Side-chain swaps in a minibinder against a Bacteroidota SRPBCC domain-containing protein

The site on this SRPBCC domain-containing protein from Bacteroidota posed a problem of mixed chemistry. Methionines, leucines and aromatic rings lay among histidines, hydroxyl groups and charges, so a binder had to cover nonpolar surface while leaving polar groups a partner or access to water. All structures and outcomes described here were computed, and none was measured experimentally.

Target sequence, possibly one domain of the protein: MPSPNLITKPILINAPASLVWLHLTTPDLMKQWMLDTDMTIDIITDWNVGSPIRMKGVMHGIDFENTGTILTYDPDKTLQYSHLSSLSHLPDTPENQCVLTFTLTPVEPQTRLTLTITNFPTDAIFRHLDFYWRTAIEVLKDVVEKDVIGTNTENSINQIVDQ

Starting binder, 80 residues: SLVERLVKEIQESIEVLEELKAKFPDAAEQLAKLIDFAKEVKAYGEKAAYGSQASKLFFVEFASAVQFLFKYTTEKLRAR

Backbone model:
């Protein structure tokens, strides 16, 4: 068996960390980048450390539920939660839950988002998550950057009026 | 069946990706890796059609990831 694998996916996003954070932690915004538009997801959490995070939805007519626990919630800096998909058919125990860490680092005027994933119970889960998140972080970047463009236009108009 | 439908959709996606690879030489290496992965997932699905429920459900997750990447990749390239 190879050593436990690590996924690390850094990306530069042309937005402040607070906006990136909003898209990571607001369910209605998360739905815009986490799945294809043909699929549904409902994100159920109170964001309290130690509390559950559940992601329920339908994927190609198959009901699924991702279960996990909020491990770190540090606004604008670090979001960490554990994750196991019901479609894996693995027991929902801590040793089977991978851990996702989103770290935001200002690189003015951009934010560097680094996704790290650890603790893969199977090679198949590692390969799936590696492939999925390659796409998802690019979509997240695109969605956040479109939001910045709209916000910047409004802010520019307000700045002109105030002067 | 769902598995058989997804296998066919992946094959159709592979065919489109091969066309894009020919049209965009600067993306050819990345597209070749995507095509190789999609072919691997297709082969897994062909076996899963005769396998356990767990194999079928795991294939659905893989197929969904392939479709997600396929749609994103084609949208970005066609916008050029």
């Amino acid at each position: 068996m190879p050593s436990p694998n690590l996924i690390t996916k850094p990306i530069l996003i042309n937005a402040p960390a607070s906006l990136v954070w909003l898209h990571l932690t607001t369910p209605d915004l998360m739905k815009q980048w986490m799945l294809d538009t043909d699929m549904t997801i409902d994100i159920i959490t109170d964001w309290n450390v130690g509390s559950p995070i559940r992601m329920k939805g339908v994927m190609h007519g198959i009901d699924f539920e991702n279960t996990g626990t909020i491990l770190t919630y540090d606004p604008d800096k670090t979001l960490q939660y554990s994750h196991l998909s019901s479609l894996s058919h693995l027991p929902d125990t801590p040793e089977n839950q991978c851990v996702l860490t989103f770290t935001l680092t200002p690189v003015e005027p951009q934010t560097r988002l680094t996704l790290t994933i650890t603790n893969f119970p199977t090679d198949a889960i590692f390969r799936h998550l590696d492939f999925y998140w390659r796409t998802a972080i690019e979509v997240l970047k695109d969605v956040v950057e479109k939001d910045v463009i709209g916000t910047n236009t409004e802010n520019s108009i307000n700045q002109i009026v105030d002067q | 069946s769902l598995v058989e439908r997804l296998v066919k959709e992946i094959q159709e996606s592979i065919e489109v990706l091969e066309e894009l690879k020919a049209k965009f030489p600067d993306a050819a290496e990345q597209l070749a890796k995507l095509i190789d992965f999609a072919k691997e997932v297709k082969a897994y699905g062909e076996k899963a059609a005769y396998g356990s429920q767990a194999s079928k459900l795991f294939f659905v997750e893989f197929a969904s990831a392939v479709q997600f990447l396929f749609k994103y990749t084609t949208e970005k390239l066609r916008a050029r």

Binder helix 3 supplied most of the starting interface. Helix 1 touched target H60 and I62, and helix 2 met target R127 and F131. Swap positions refer to the binder, and each design was compared with its parent, the best design up to that point.

1. With E to M at position 61 and L to K at position 69, predicted binding was about unchanged, and the parent was kept. Binder M61 gave up a hydrogen bond to target S85 but packed against target M59, F64, L87 and H128. Binder K69 left target F131 and formed salt bridges with target E138 and D142. Gains may have offset losses, although the pose also shifted.

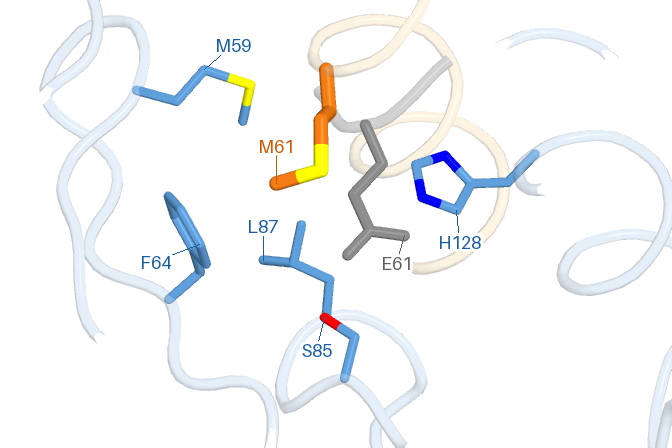
E to M at position 61, with the old side chain in gray, the new one in orange and target M59, F64, S85, L87 and H128 in blue. The close-ups each come from a single predicted structure, whose polar contacts are dashed; the text goes by what most predictions agree on, which may be fewer bonds.

2. The design with I in place of E at position 61 was predicted to bind more weakly and was dropped. The glutamate had hydrogen-bonded to target S85 and rested on target L87, whereas the variant could not be placed reliably. Isoleucine cannot make that bond, and its branching may have fitted less well than flexible methionine.

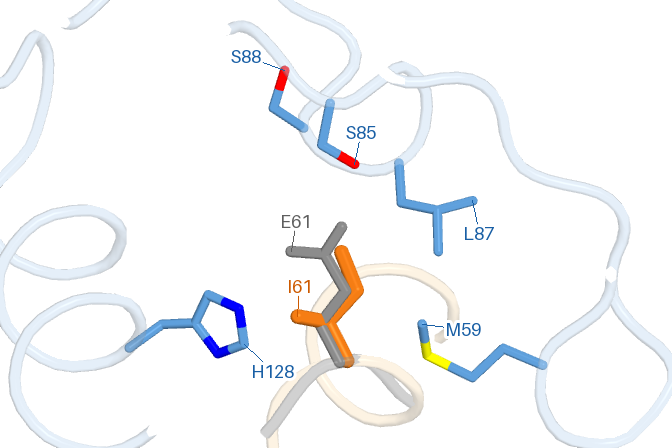
E to I at position 61, laid onto the parent's pose beside target S85, L87 and H128.

3. Swapping S to R at position 64 and F to K at position 68 weakened predicted binding, so the parent stayed. Binder S64 had hydrogen-bonded to target H60, and binder F68 had sat among target M34, L35, Y132, T135, A136 and V139. That largely nonpolar pocket probably suited a charge poorly, but no dependable pose emerged, and neither swap was isolated.

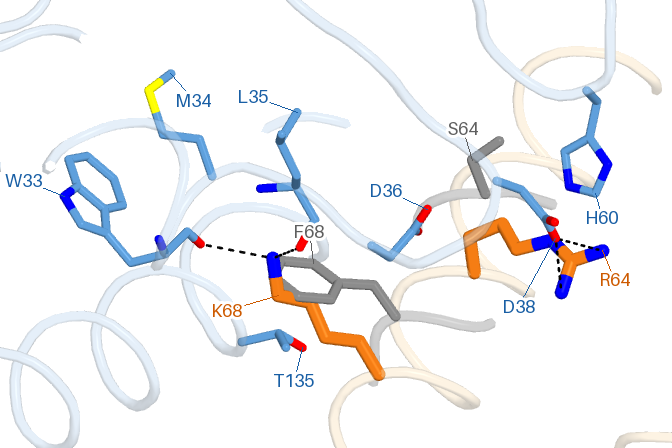
F to K at position 68 and S to R at position 64, near target M34, L35, H60 and T135.

4. The design with L to W at position 2 and F to I at position 68 was predicted to bind more weakly and was set aside. Binder L2 had lain against target H60 and I62, and the variant's placement was uncertain. Tryptophan may have been too bulky there, or isoleucine may have underfilled the phenylalanine's pocket.

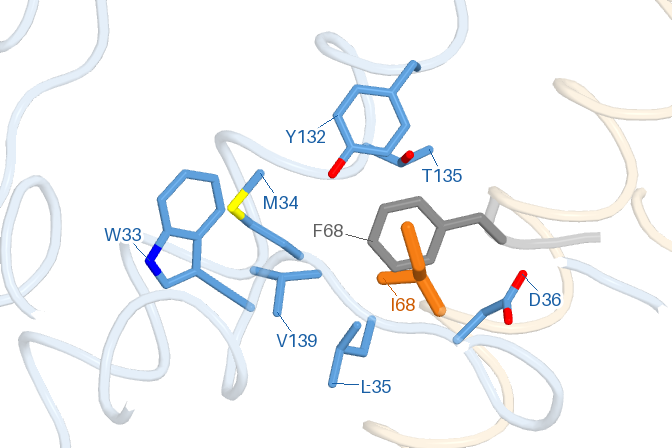
F to I at position 68, among target M34, L35, Y132 and V139.

5. With A to E at position 27 and L to N at position 69, the design was predicted to bind far more tightly and became the parent. Binder N69 kept the leucine's packing against target F131 and T135 and added a hydrogen bond to that threonine. Position 27, in helix 2, had no consistent target contact before or after. Pairing an amide with the threonine was a plausible source of the gain, though an indirect effect of the glutamate could not be excluded.

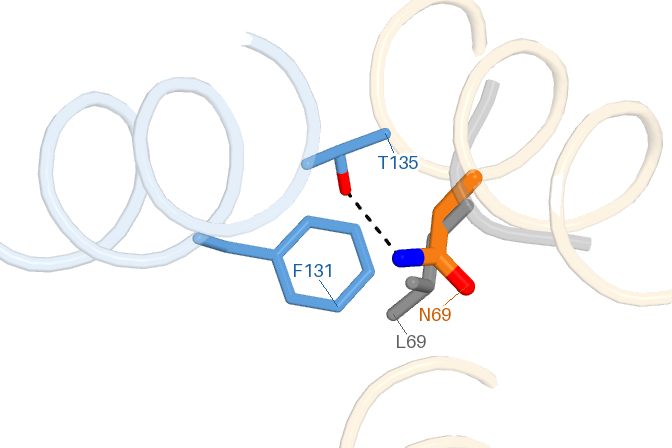
L to N at position 69, beside target F131 and T135.

6. Swapping E to P at position 61 and Y to E at position 72 made predicted binding far weaker, and neither swap was kept. Binder E61 had engaged target S85, L87 and H128, while binder Y72 had covered target T135, E138 and V139 and hydrogen-bonded to target D142. No trustworthy pose was obtained. Proline may have distorted helix 3, and the new glutamate may have been repelled by the target's acids.

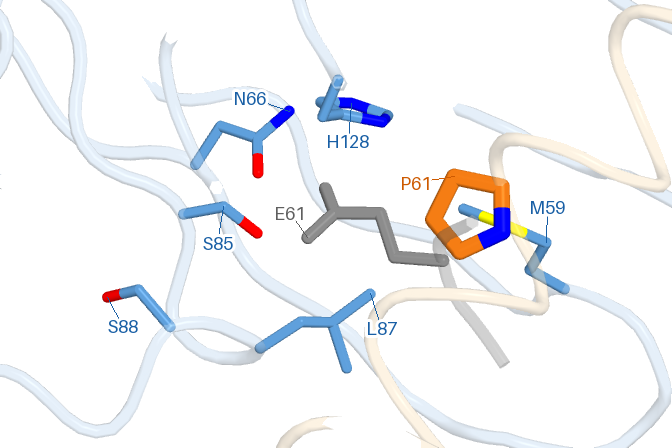
E to P at position 61, near target S85, L87 and H128.

7. The single swap F to Y at position 37 gave a design predicted to bind more tightly, which became the parent. The ring, on helix 2, stayed against target F131 and now reached target R127, perhaps because its hydroxyl suited that polar edge. Elsewhere, binder E40 packed against target R127, binder E61 hydrogen-bonded to target H128 and binder S64 met target M39, while binder F58 left target A124.

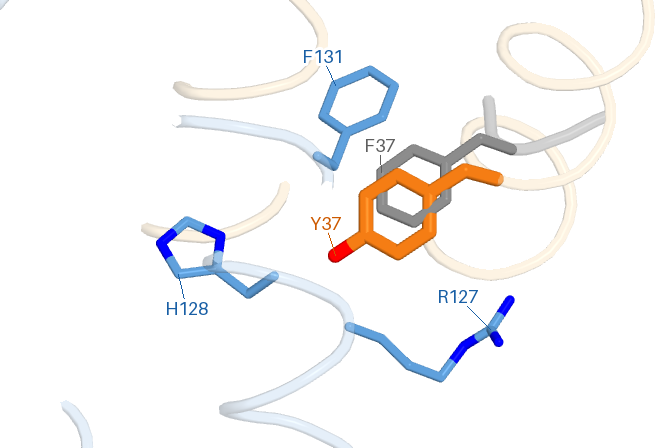
F to Y at position 37, with target R127, H128 and F131.

8. With F to N at position 58 and F to R at position 68, the design was predicted to bind more weakly, and the parent stood. Binder F58 had covered target L87, S88 and I125, but asparagine only grazed the first two. Binder R68 hydrogen-bonded to target Y132 and the backbone of target W33 and M34, yet lost much of the ring's packing, including that on target L35, A136 and V139. The new bonds apparently did not repay the packing lost at the two positions.

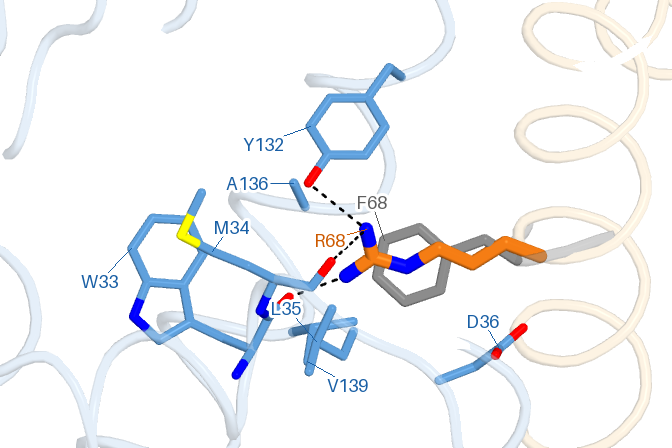
F to R at position 68, among target W33, M34, Y132 and V139.

9. Weaker binding was predicted for S to I at position 64 with K to R at position 71, and the pair was discarded. Binder I64 extended the serine's contact with target M39 to target M59 and H60, but binder V60 lost both of these, suggesting crowding. Binder R71 kept the salt bridge to target D38 and traded the one to target D36 for a hydrogen bond to target T37. Either change could have been responsible.

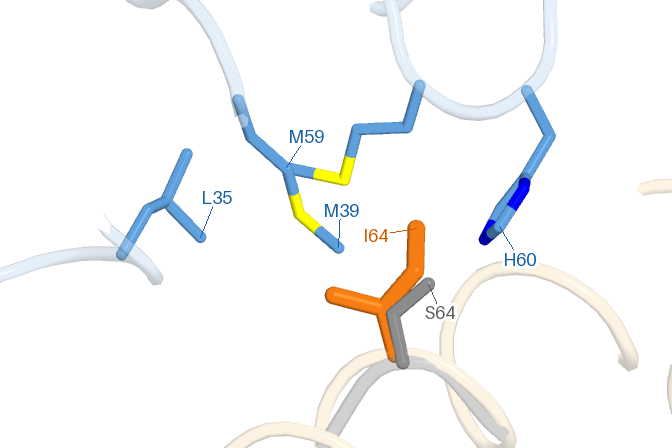
S to I at position 64, near target L35, M39, M59 and H60.

10. The design carrying L to D at position 57 and F to L at position 62 was predicted to bind more tightly and became the parent. Binder L57 had touched target I62 and H89, whereas the aspartate lay against target L87 and H89 and hydrogen-bonded to the histidine. Binder L62 preserved the contact with target H128. Binder F58 lost packing on target L87 and S88 but regained target A124 and formed a backbone-to-backbone hydrogen bond with target L87. Better polar pairing may have helped, although neither swap was tried alone.

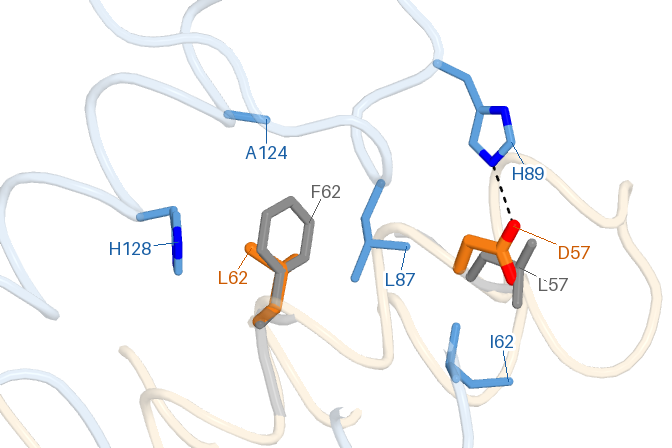
L to D at position 57 and F to L at position 62, with target I62, L87, H89 and H128.

11. Swapping L to W at position 34 left predicted binding much the same, and the parent was retained. The larger side chain kept target F131 and reached target R134, while binder S64 gained a hydrogen bond to target H60. The contacts did not explain why these additions brought no benefit.

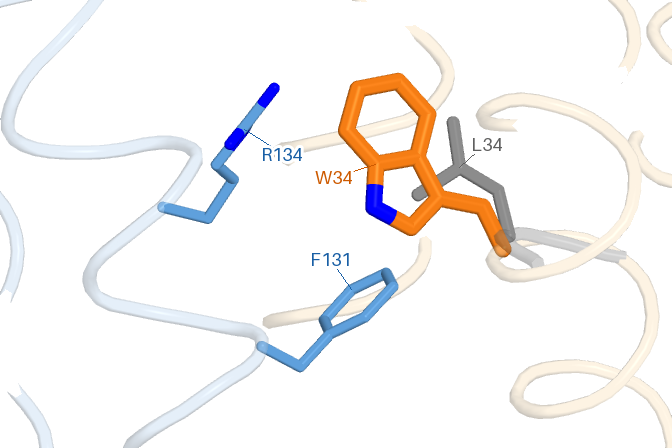
L to W at position 34, beside target F131 and R134.

12. With L to D at position 34 and N to H at position 69, the design was predicted to bind about as tightly as the parent, which stayed. Binder D34 still touched target F131 and added a salt bridge to target R134, possibly offset by the cost of shedding water. Binder H69 reproduced the asparagine's packing and its hydrogen bond to target T135.

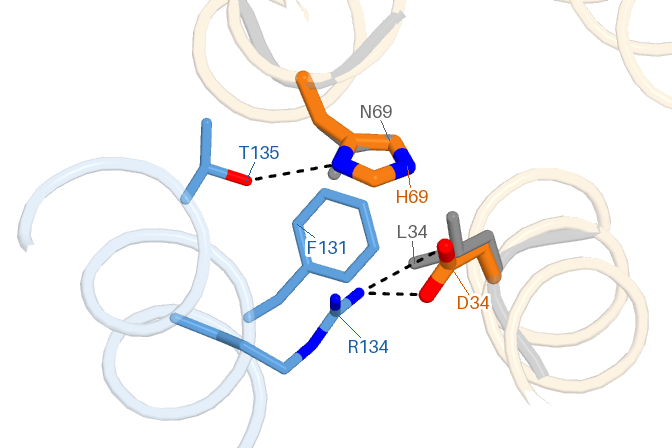
N to H at position 69 and L to D at position 34, with target F131, R134 and T135.

13. The design with L to Y at position 2 and A to E at position 65 was predicted to bind far more weakly and was dropped. Binder Y2 kept target I62 but lost target H60. Where binder A65 had rested on target Y132, glutamate lay among target H128, F131 and Y132, hydrogen-bonding to the histidine and the tyrosine's backbone. Burying a charge among these rings probably cost more than the bonds returned, though position 2 may have contributed.

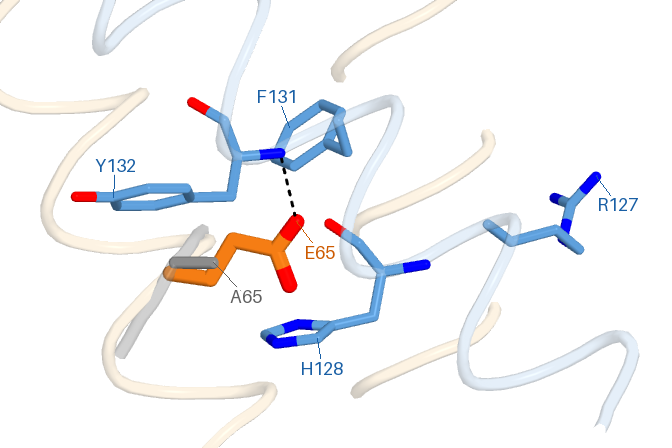
A to E at position 65, near target H128, F131 and Y132.

14. Predicted binding was essentially unchanged by Q to E at position 30 with V to L at position 66, and neither was adopted. Position 30 only brushed target R134 in either form, and position 66 stayed against target F131. Binder Y37 lost its contact with target R127, with no evident net cost.

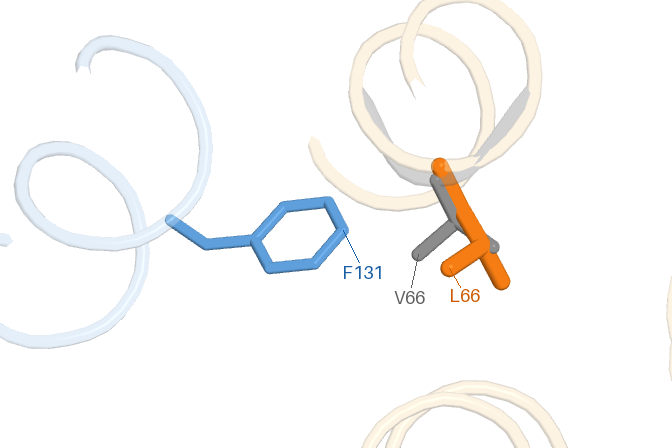
V to L at position 66, beside target F131.

15. With L to W at position 34 and S to L at position 64, predicted binding was level with the parent, which was kept. Binder W34 again spanned target F131 and R134. Binder L64 added target L35 and M39 to the serine's contact with target M59, while binder V66 lost target F131. The broader packing gave no apparent advantage.

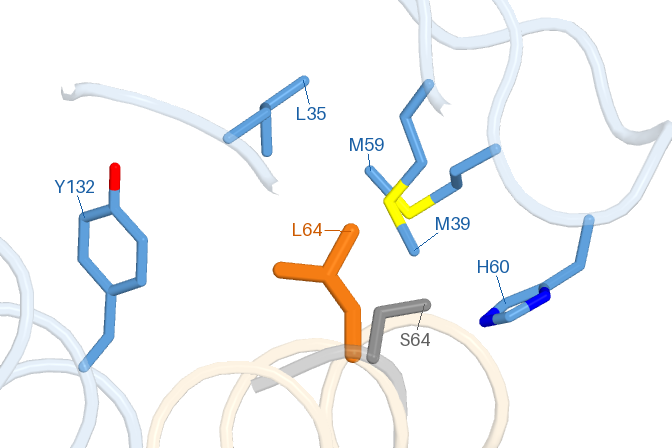
S to L at position 64, among target L35, M39, M59 and H60.

Design 10 was the best overall and was predicted to bind far more tightly than the start. It carried A to E at position 27, F to Y at position 37, L to D at position 57, F to L at position 62 and L to N at position 69.

Final binder: SLVERLVKEIQESIEVLEELKAKFPDEAEQLAKLIDYAKEVKAYGEKAAYGSQASKDFFVELASAVQFNFKYTTEKLRAR

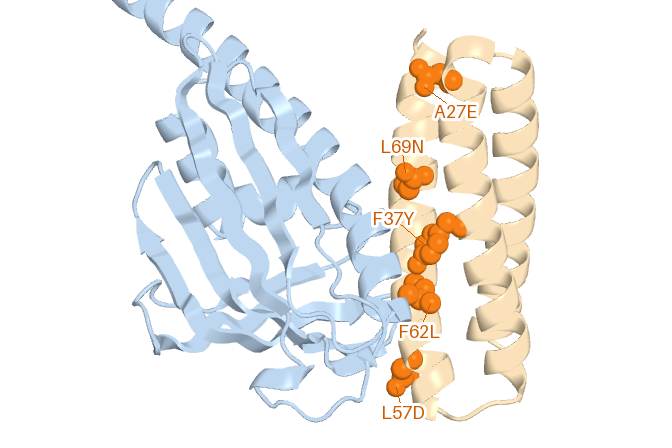
The final complex, with the target in pale blue, the binder in pale orange and side chains that differ from the start as orange spheres.

The predictions favored a binder whose helix 3 combined aromatic packing with matched polar groups. Binder F68 filled the pocket around target M34, Y132 and V139, binder F58 covered target A124 and I125, and binder Y72 lay along the target helix bearing T135. Binder D57 paired with target H89, binder E61 with target S85 and H128, and asparagine or histidine at position 69 with target T135. Binder K71 and K76 met the target's acids. On helix 2, tyrosine at position 37 gave the only predicted gain traced to a single swap.

The predictions also favored a small residue at position 65, while positions 30, 34 and 66 tolerated the alternatives tried, and position 64 accepted serine or leucine. They disfavored isoleucine at position 61 and, on the evidence of paired swaps only, proline there, loss of the ring at position 68, and glutamate at position 65 or 72.